Designing a minibinder against a Bacillales nucleotidyltransferase domain

The starting design is a minibinder of 88 residues: NSYYYSPYSKEEIEIFRLFLKDVKRIAKILPPTAFAIAVAILALKYKLSEEVYDEVADIIKKLLASKVNPERTNRLARLFRDYIKRNQ

Its target is a polymerase beta nucleotidyltransferase domain-containing protein from Bacillales, possibly just one domain of it: MDLNSADREQILSFLKKIIVETLHDQSVKVYLFGSWARKEEKRTSDIDIALSADSAIPISKWVELRERIEESPLPYRVDLVDLSKADQAMKEKVKKEGILWND

Predicted complex (target, then binder):
Amino acid sequence: MDLNSADREQILSFLKKIIVETLHDQSVKVYLFGSWARKEEKRTSDIDIALSADSAIPISKWVELRERIEESPLPYRVDLVDLSKADQAMKEKVKKEGILWND
Amino acid sequence: NSYYYSPYSKEEIEIFRLFLKDVKRIAKILPPTAFAIAVAILALKYKLSEEVYDEVADIIKKLLASKVNPERTNRLARLFRDYIKRNQ
């Protein structure tokens, strides 16, 4: 798949598949937030993803996420935010604009 | 790509990735007791945080599950922890 010519929905669908599949065995909610969630992204905008987990996400899952995202043809940087480590401002931002990817 | 707000730093994630690659390689060539000890030696050399030791013990059990019975996998996971304790 050539993601360099893909539209925003193709980019987001590709990333969603990686993250949701990697975390399928975890009790975690995955949210898109930030400029991509507001449809205000620029060519240089990172894709912001928030993770809301009931229990700690194992370090091996963080390794797998990093590998799959870095080995992917995605032409954007991806920021993964564990909400358990986020400050209140970040949590409110995700609450306000977050789009749930796995229900 | 950036993982800015994870509970682990970028360096910690990369170190654990390298550690796992080594663990998977030695699982293919070492017998179970030597493997458990080698994993402990690797964890000490990579200076892994104690907070990941339970996950490493589980990885040892998973990698040995097809090779030895569950009682032995449990003993080998304990050997890993005991070796680290004695050699910290």

The binder's first strand lies along a target strand, with binder Tyr5 hydrogen-bonded backbone to backbone with target Asp82. The following loop and first helix cover target Ile59, Trp62 and Val63, while Glu55 in the binder's third helix meets target Pro58, Ile59 and Ser60. All structures and outcomes here are model predictions, so experiments might show something different.

Each candidate makes substitutions in the parent, the best binder design so far.

1. What happens when Asn1 goes to Gln at the binder's tip and Ser2 to Val in its first strand? Result: The candidate ranks higher and becomes the parent. Both old residues only graze the target. Gln1 now makes a backbone hydrogen bond with target Val78, and Val2 rests against target Ile69, Glu70 and Leu80. Longer strand pairing and nonpolar burial may both help, but their effects are not separated.

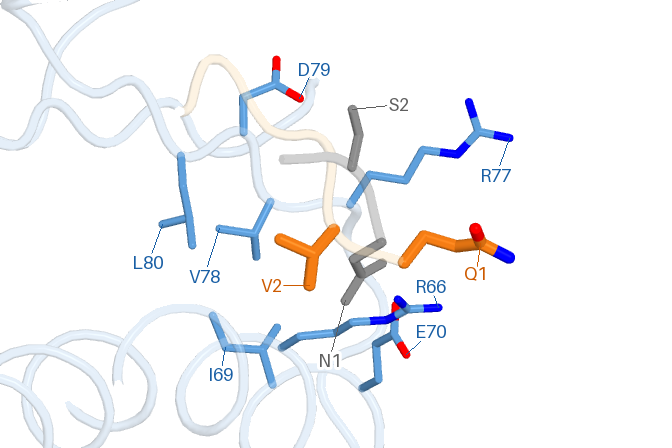
Asn1 to Gln and Ser2 to Val near target Ile69, Val78 and Leu80, with old side chains gray, new ones orange and target residues blue. In every panel, a dashed line is a polar contact in that particular model; the text counts only contacts that most of the models share.

2. Does changing binder Ile59 to Val, in the third helix, matter? Result: Predicted affinity is lower, so the parent stays. Neither side chain keeps a steady hold on the target, so the contacts do not explain the loss.

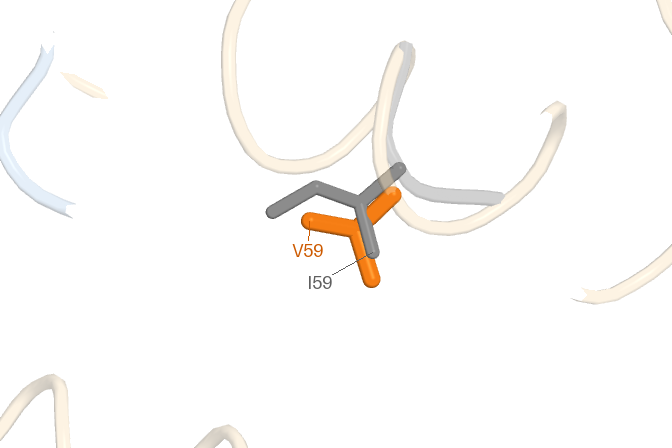
Binder Ile59 to Val, with no target residue close enough to draw.

3. How do Tyr3 to Asp and Tyr5 to Phe fare in the first strand? Result: The candidate ranks about level with the parent and is not kept. Both positions retain their backbone pairing. Asp3 replaces a hydrogen bond to target Arg77 with a salt bridge, but sits near the like charges of target Asp46 and Asp79. Phe5 keeps target Val81 and adds Lys85 and Ala86. Gains and costs may cancel.

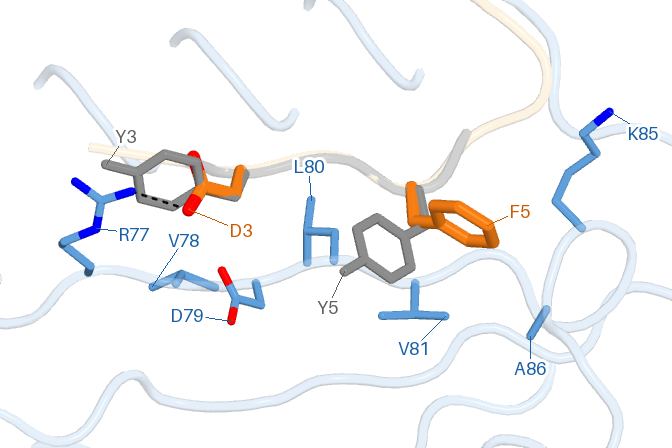
Tyr3 to Asp and Tyr5 to Phe beside target Arg77, Asp79, Val81 and Lys85.

4. What does Glu55 to Asn do in the third helix? Result: It is predicted to improve binding and is carried forward. Like glutamate, asparagine touches target Pro58 and hydrogen-bonds to Ser60 and the backbone of target Ile59 and Ser60. These unchanged contacts leave the gain unexplained, though a shorter, neutral side chain may fit more comfortably.

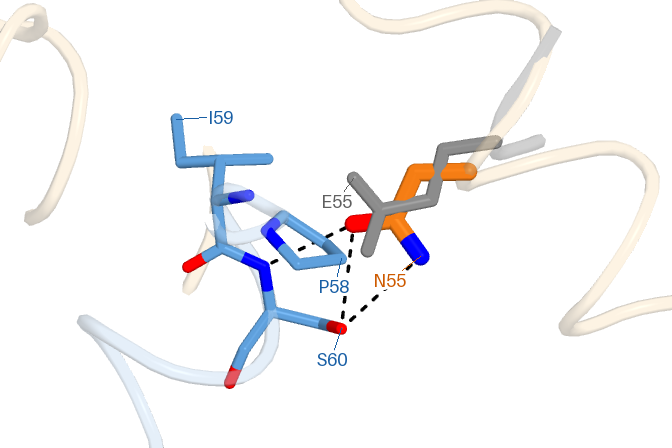
Glu55 to Asn beside target Pro58, Ile59 and Ser60.

5. What if strand Tyr3 goes to Phe, first-helix Leu20 to Phe and third-helix Ile59 to Ser? Result: The candidate ranks far lower and is dropped. In the parent, Tyr3 pairs with the target strand and hydrogen-bonds to target Arg77, while the other two only brush target Ser60. The candidate cannot be placed reliably, so its contacts and the substitution responsible are unknown.

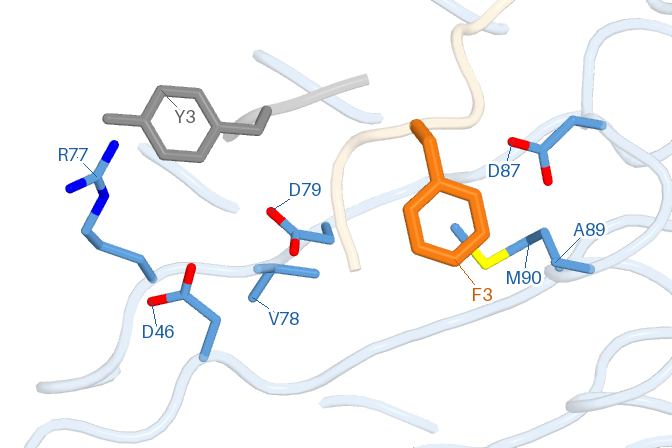
Tyr3 to Phe, laid onto the parent's pose near target Arg77, Val78 and Asp79.

6. How does reversing a first-helix charge, Lys10 to Glu, play out? Result: Predicted affinity is about the same, and Lys10 stays. Either residue only skims target Arg66, probably too loosely for charge to matter much.

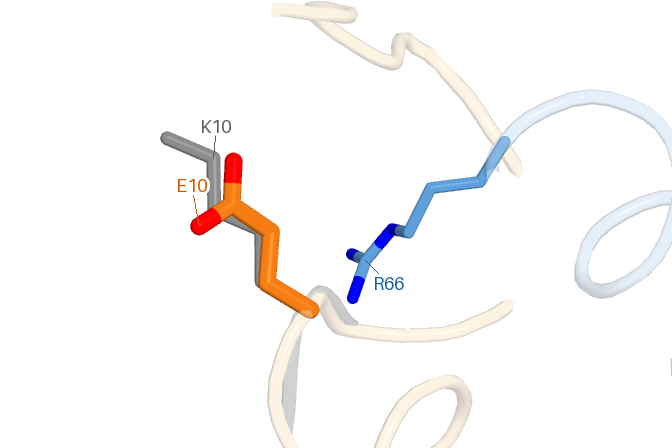
Lys10 to Glu near target Arg66.

7. What follows from binder Lys62 to Ser in the third helix? Result: The ranking is essentially unchanged, and the parent stays. Serine gives up a marginal contact with target Asp25, which seems to contribute little in this parent.

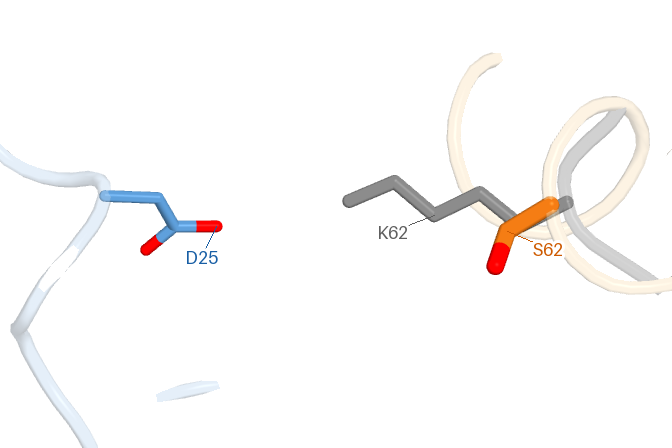
Binder Lys62 to Ser near target Asp25.

8. What does lengthening Asn55 to Gln do? Result: The candidate is expected to be a weaker binder, so Asn55 remains. Glutamine still reaches target Pro58 and the backbone of target Ile59, but loses the hydrogen bonds to Ser60. The extra methylene probably pushes the amide out of position.

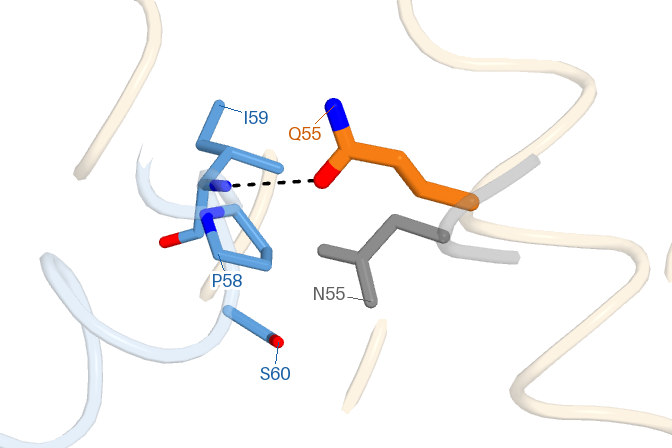
Asn55 to Gln beside target Pro58, Ile59 and Ser60.

9. How does Ser6 to Asp fare in the loop after the strand? Result: Predicted affinity is far lower, and the substitution is dropped. Asp6 stays against target Trp62 and gains a salt bridge with target Arg66. However, binder Gln1 loses its backbone bond to target Val78, and Val2 leaves target Ile69 and Leu80. The new charge pair may come at the cost of unseating the strand's tip.

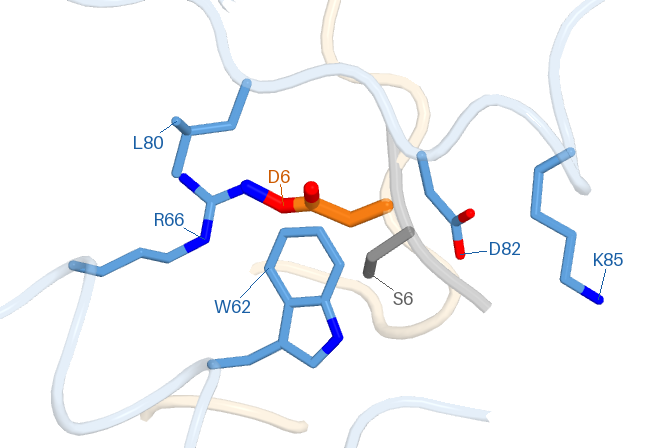
Ser6 to Asp near target Trp62, Arg66 and Asp82.

10. What about strand Val2 to Leu, with Glu12 to Leu and Lys62 to His in the helices? Result: Together they are predicted to impair binding greatly, and none is kept. Leu2 retains target Leu80 but trades Ile69 for Arg66 and Val78. Leu12 settles against target Ile59, His62 makes no lasting contact, and binder Asn55 loses its bond to the target Ile59 backbone. Either loss could matter, but no substitution is isolated.

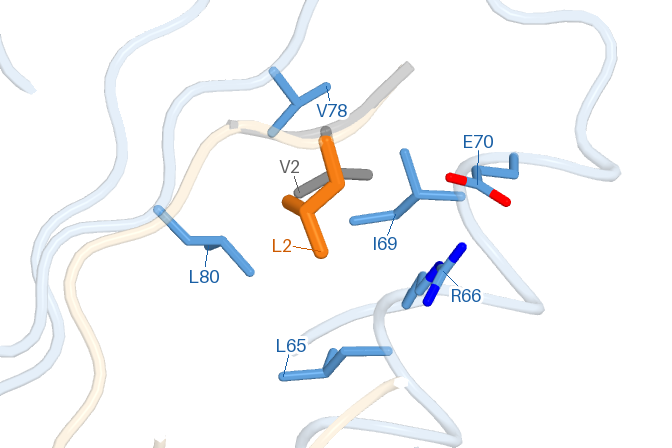
Val2 to Leu among target Arg66, Ile69, Val78 and Leu80.

11. What comes of pairing strand Tyr3 to Phe with first-helix Glu14 to Lys? Result: The candidate ranks lower, leaving the parent in place. Phe3 loses tyrosine's hold on the target strand, including the hydrogen bond to Arg77, and Lys14 forfeits a salt bridge with target Arg66. A new bridge from binder Arg17 to target Glu67 apparently does not compensate.

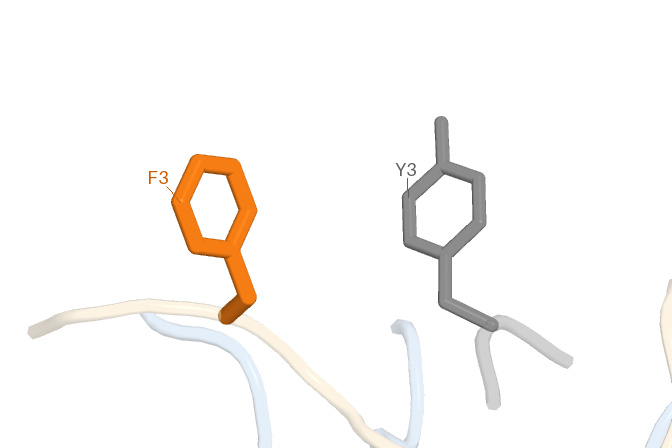
Tyr3 to Phe, with the parent laid onto the new pose and no target residue close enough to draw.

12. How do Asn55 to Asp and Val56 to Thr fare in the third helix? Result: Predicted affinity is lower, and neither is kept. Asp55 preserves the hydrogen bonds to target Ile59 and Ser60, while position 56 has no steady contact either way. The contacts give no clear cause. A penalty for negative charge would fit the Glu55 comparison, but Thr56 may also contribute.

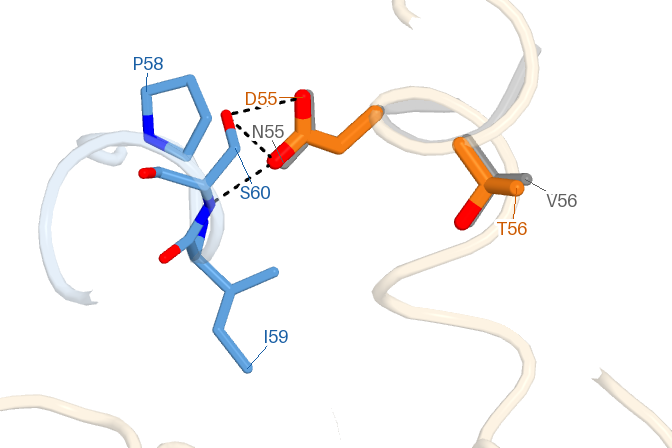
Asn55 to Asp and Val56 to Thr near target Pro58, Ile59 and Ser60.

13. What happens with strand Tyr5 to Ile, first-helix Phe16 to Ala and third-helix Val52 to Arg? Result: This is expected to be a much weaker binder and is dropped. Ile5 keeps the strand pairing, and Arg52 still touches target Ile59. Ala16 loses target Ser60 and Val63, and although binder Leu20 picks these up, binder Ile13 leaves target Trp62 and Val63. Removing the ring plausibly loosens this nonpolar cluster, though the other substitutions may share the blame.

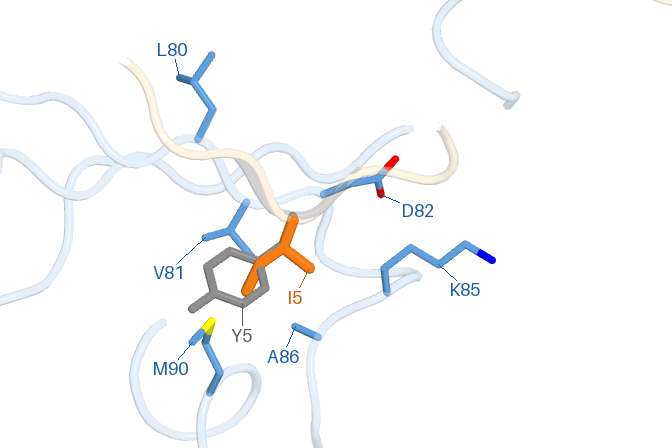
Tyr5 to Ile near target Val81, Lys85 and Met90.

14. What do strand Tyr4 to Met and, in the loop, Ser6 to Thr and Pro7 to Lys bring? Result: Predicted affinity is higher, and all three enter the parent. Where Tyr4 touches only target Leu80, Met4 also lies against Trp62 and Arg66. Thr6 stays on target Trp62, while Lys7 leaves it but keeps target Lys85. Methionine's wider packing may help, although this candidate alone cannot assign credit.

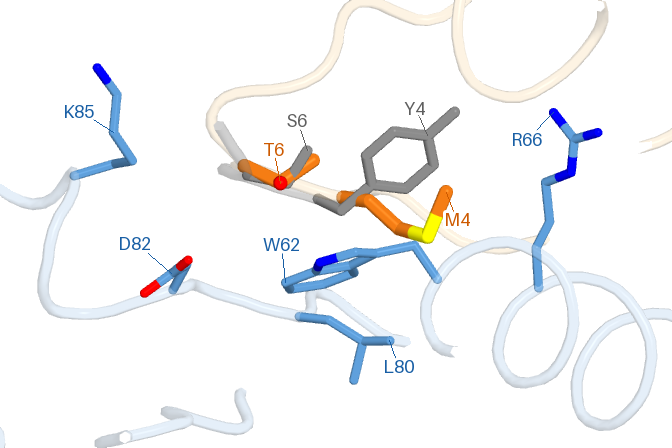
Tyr4 to Met and Ser6 to Thr near target Trp62, Arg66 and Leu80.

15. What if strand Tyr3 goes to Leu, with Thr6 to Lys and Tyr8 to Arg in the loop? Result: The candidate ranks far lower and is set aside. In the parent, Tyr3 pairs with the target strand, Thr6 touches target Trp62, and Tyr8 covers target Ile59 and Trp62. Charges may suit that nonpolar patch poorly, but with no trustworthy placement of the candidate, this is conjecture.

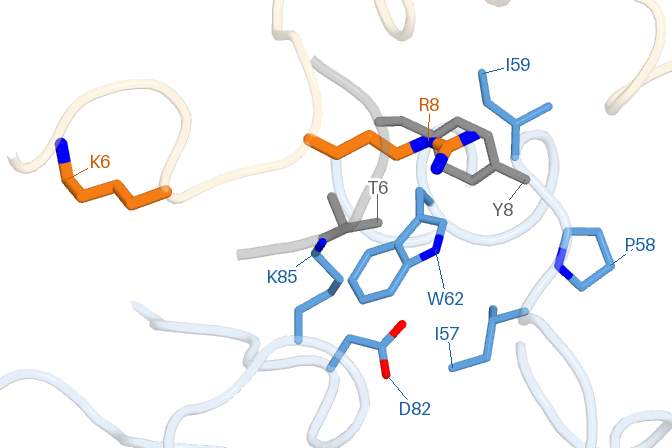
Thr6 to Lys and Tyr8 to Arg, laid onto the parent's pose near target Ile59 and Trp62.

16. What does returning Met4 to Tyr do on its own? Result: It is predicted to impair binding, so Met4 stays. Tyrosine here touches target Trp62 and Arg66 but misses Leu80. This comparison isolates position 4 and suggests that flexible methionine fits among all three better than a rigid ring.

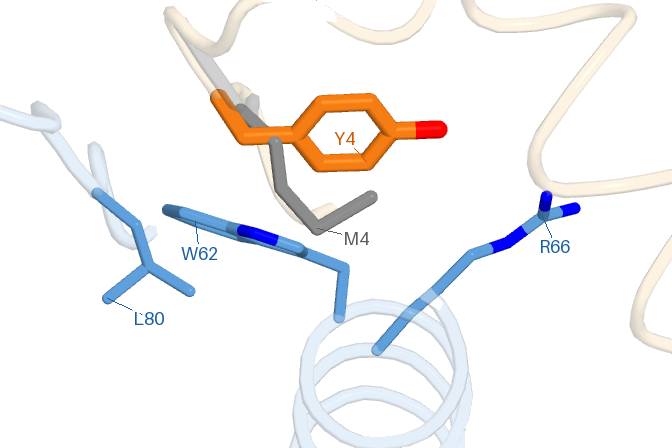
Met4 to Tyr beside target Trp62, Arg66 and Leu80.

The best design is candidate 14, which ranks far higher than the start and has a confidently predicted interface. It carries Asn1 to Gln, Ser2 to Val, Tyr4 to Met, Ser6 to Thr, Pro7 to Lys and Glu55 to Asn: QVYMYTKYSKEEIEIFRLFLKDVKRIAKILPPTAFAIAVAILALKYKLSEEVYDNVADIIKKLLASKVNPERTNRLARLFRDYIKRNQ

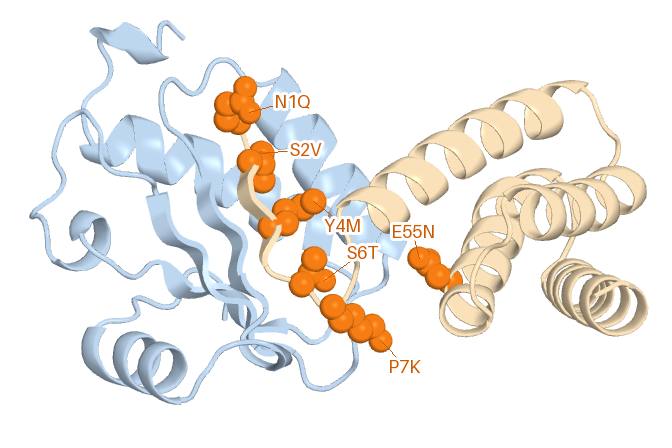
The final complex, with the target pale blue, the binder pale orange and side chains that differ from the start as orange spheres.

The predictions favor a binder strand whose positions 1, 3 and 5 pair with target Val78, Leu80 and Asp82, with compact, nonpolar Val2 and flexible Met4 packing alongside. Binder Tyr8, Ile13, Phe16 and Val52 give nonpolar cover to target Ile59, Trp62 and Val63, and acidic Glu14 pairs with target Arg66, though none of these is tested alone. Position 55 does best with asparagine's short, neutral amide, and position 6 with a small, uncharged side chain.

The predictions disfavor aspartate at binder position 6, a longer or acidic residue at 55, and valine at 59. Less certainly, because the substitutions come in groups, they also disfavor phenylalanine or leucine at 3, positive charges at 6 and 8, and removing the ring at 16.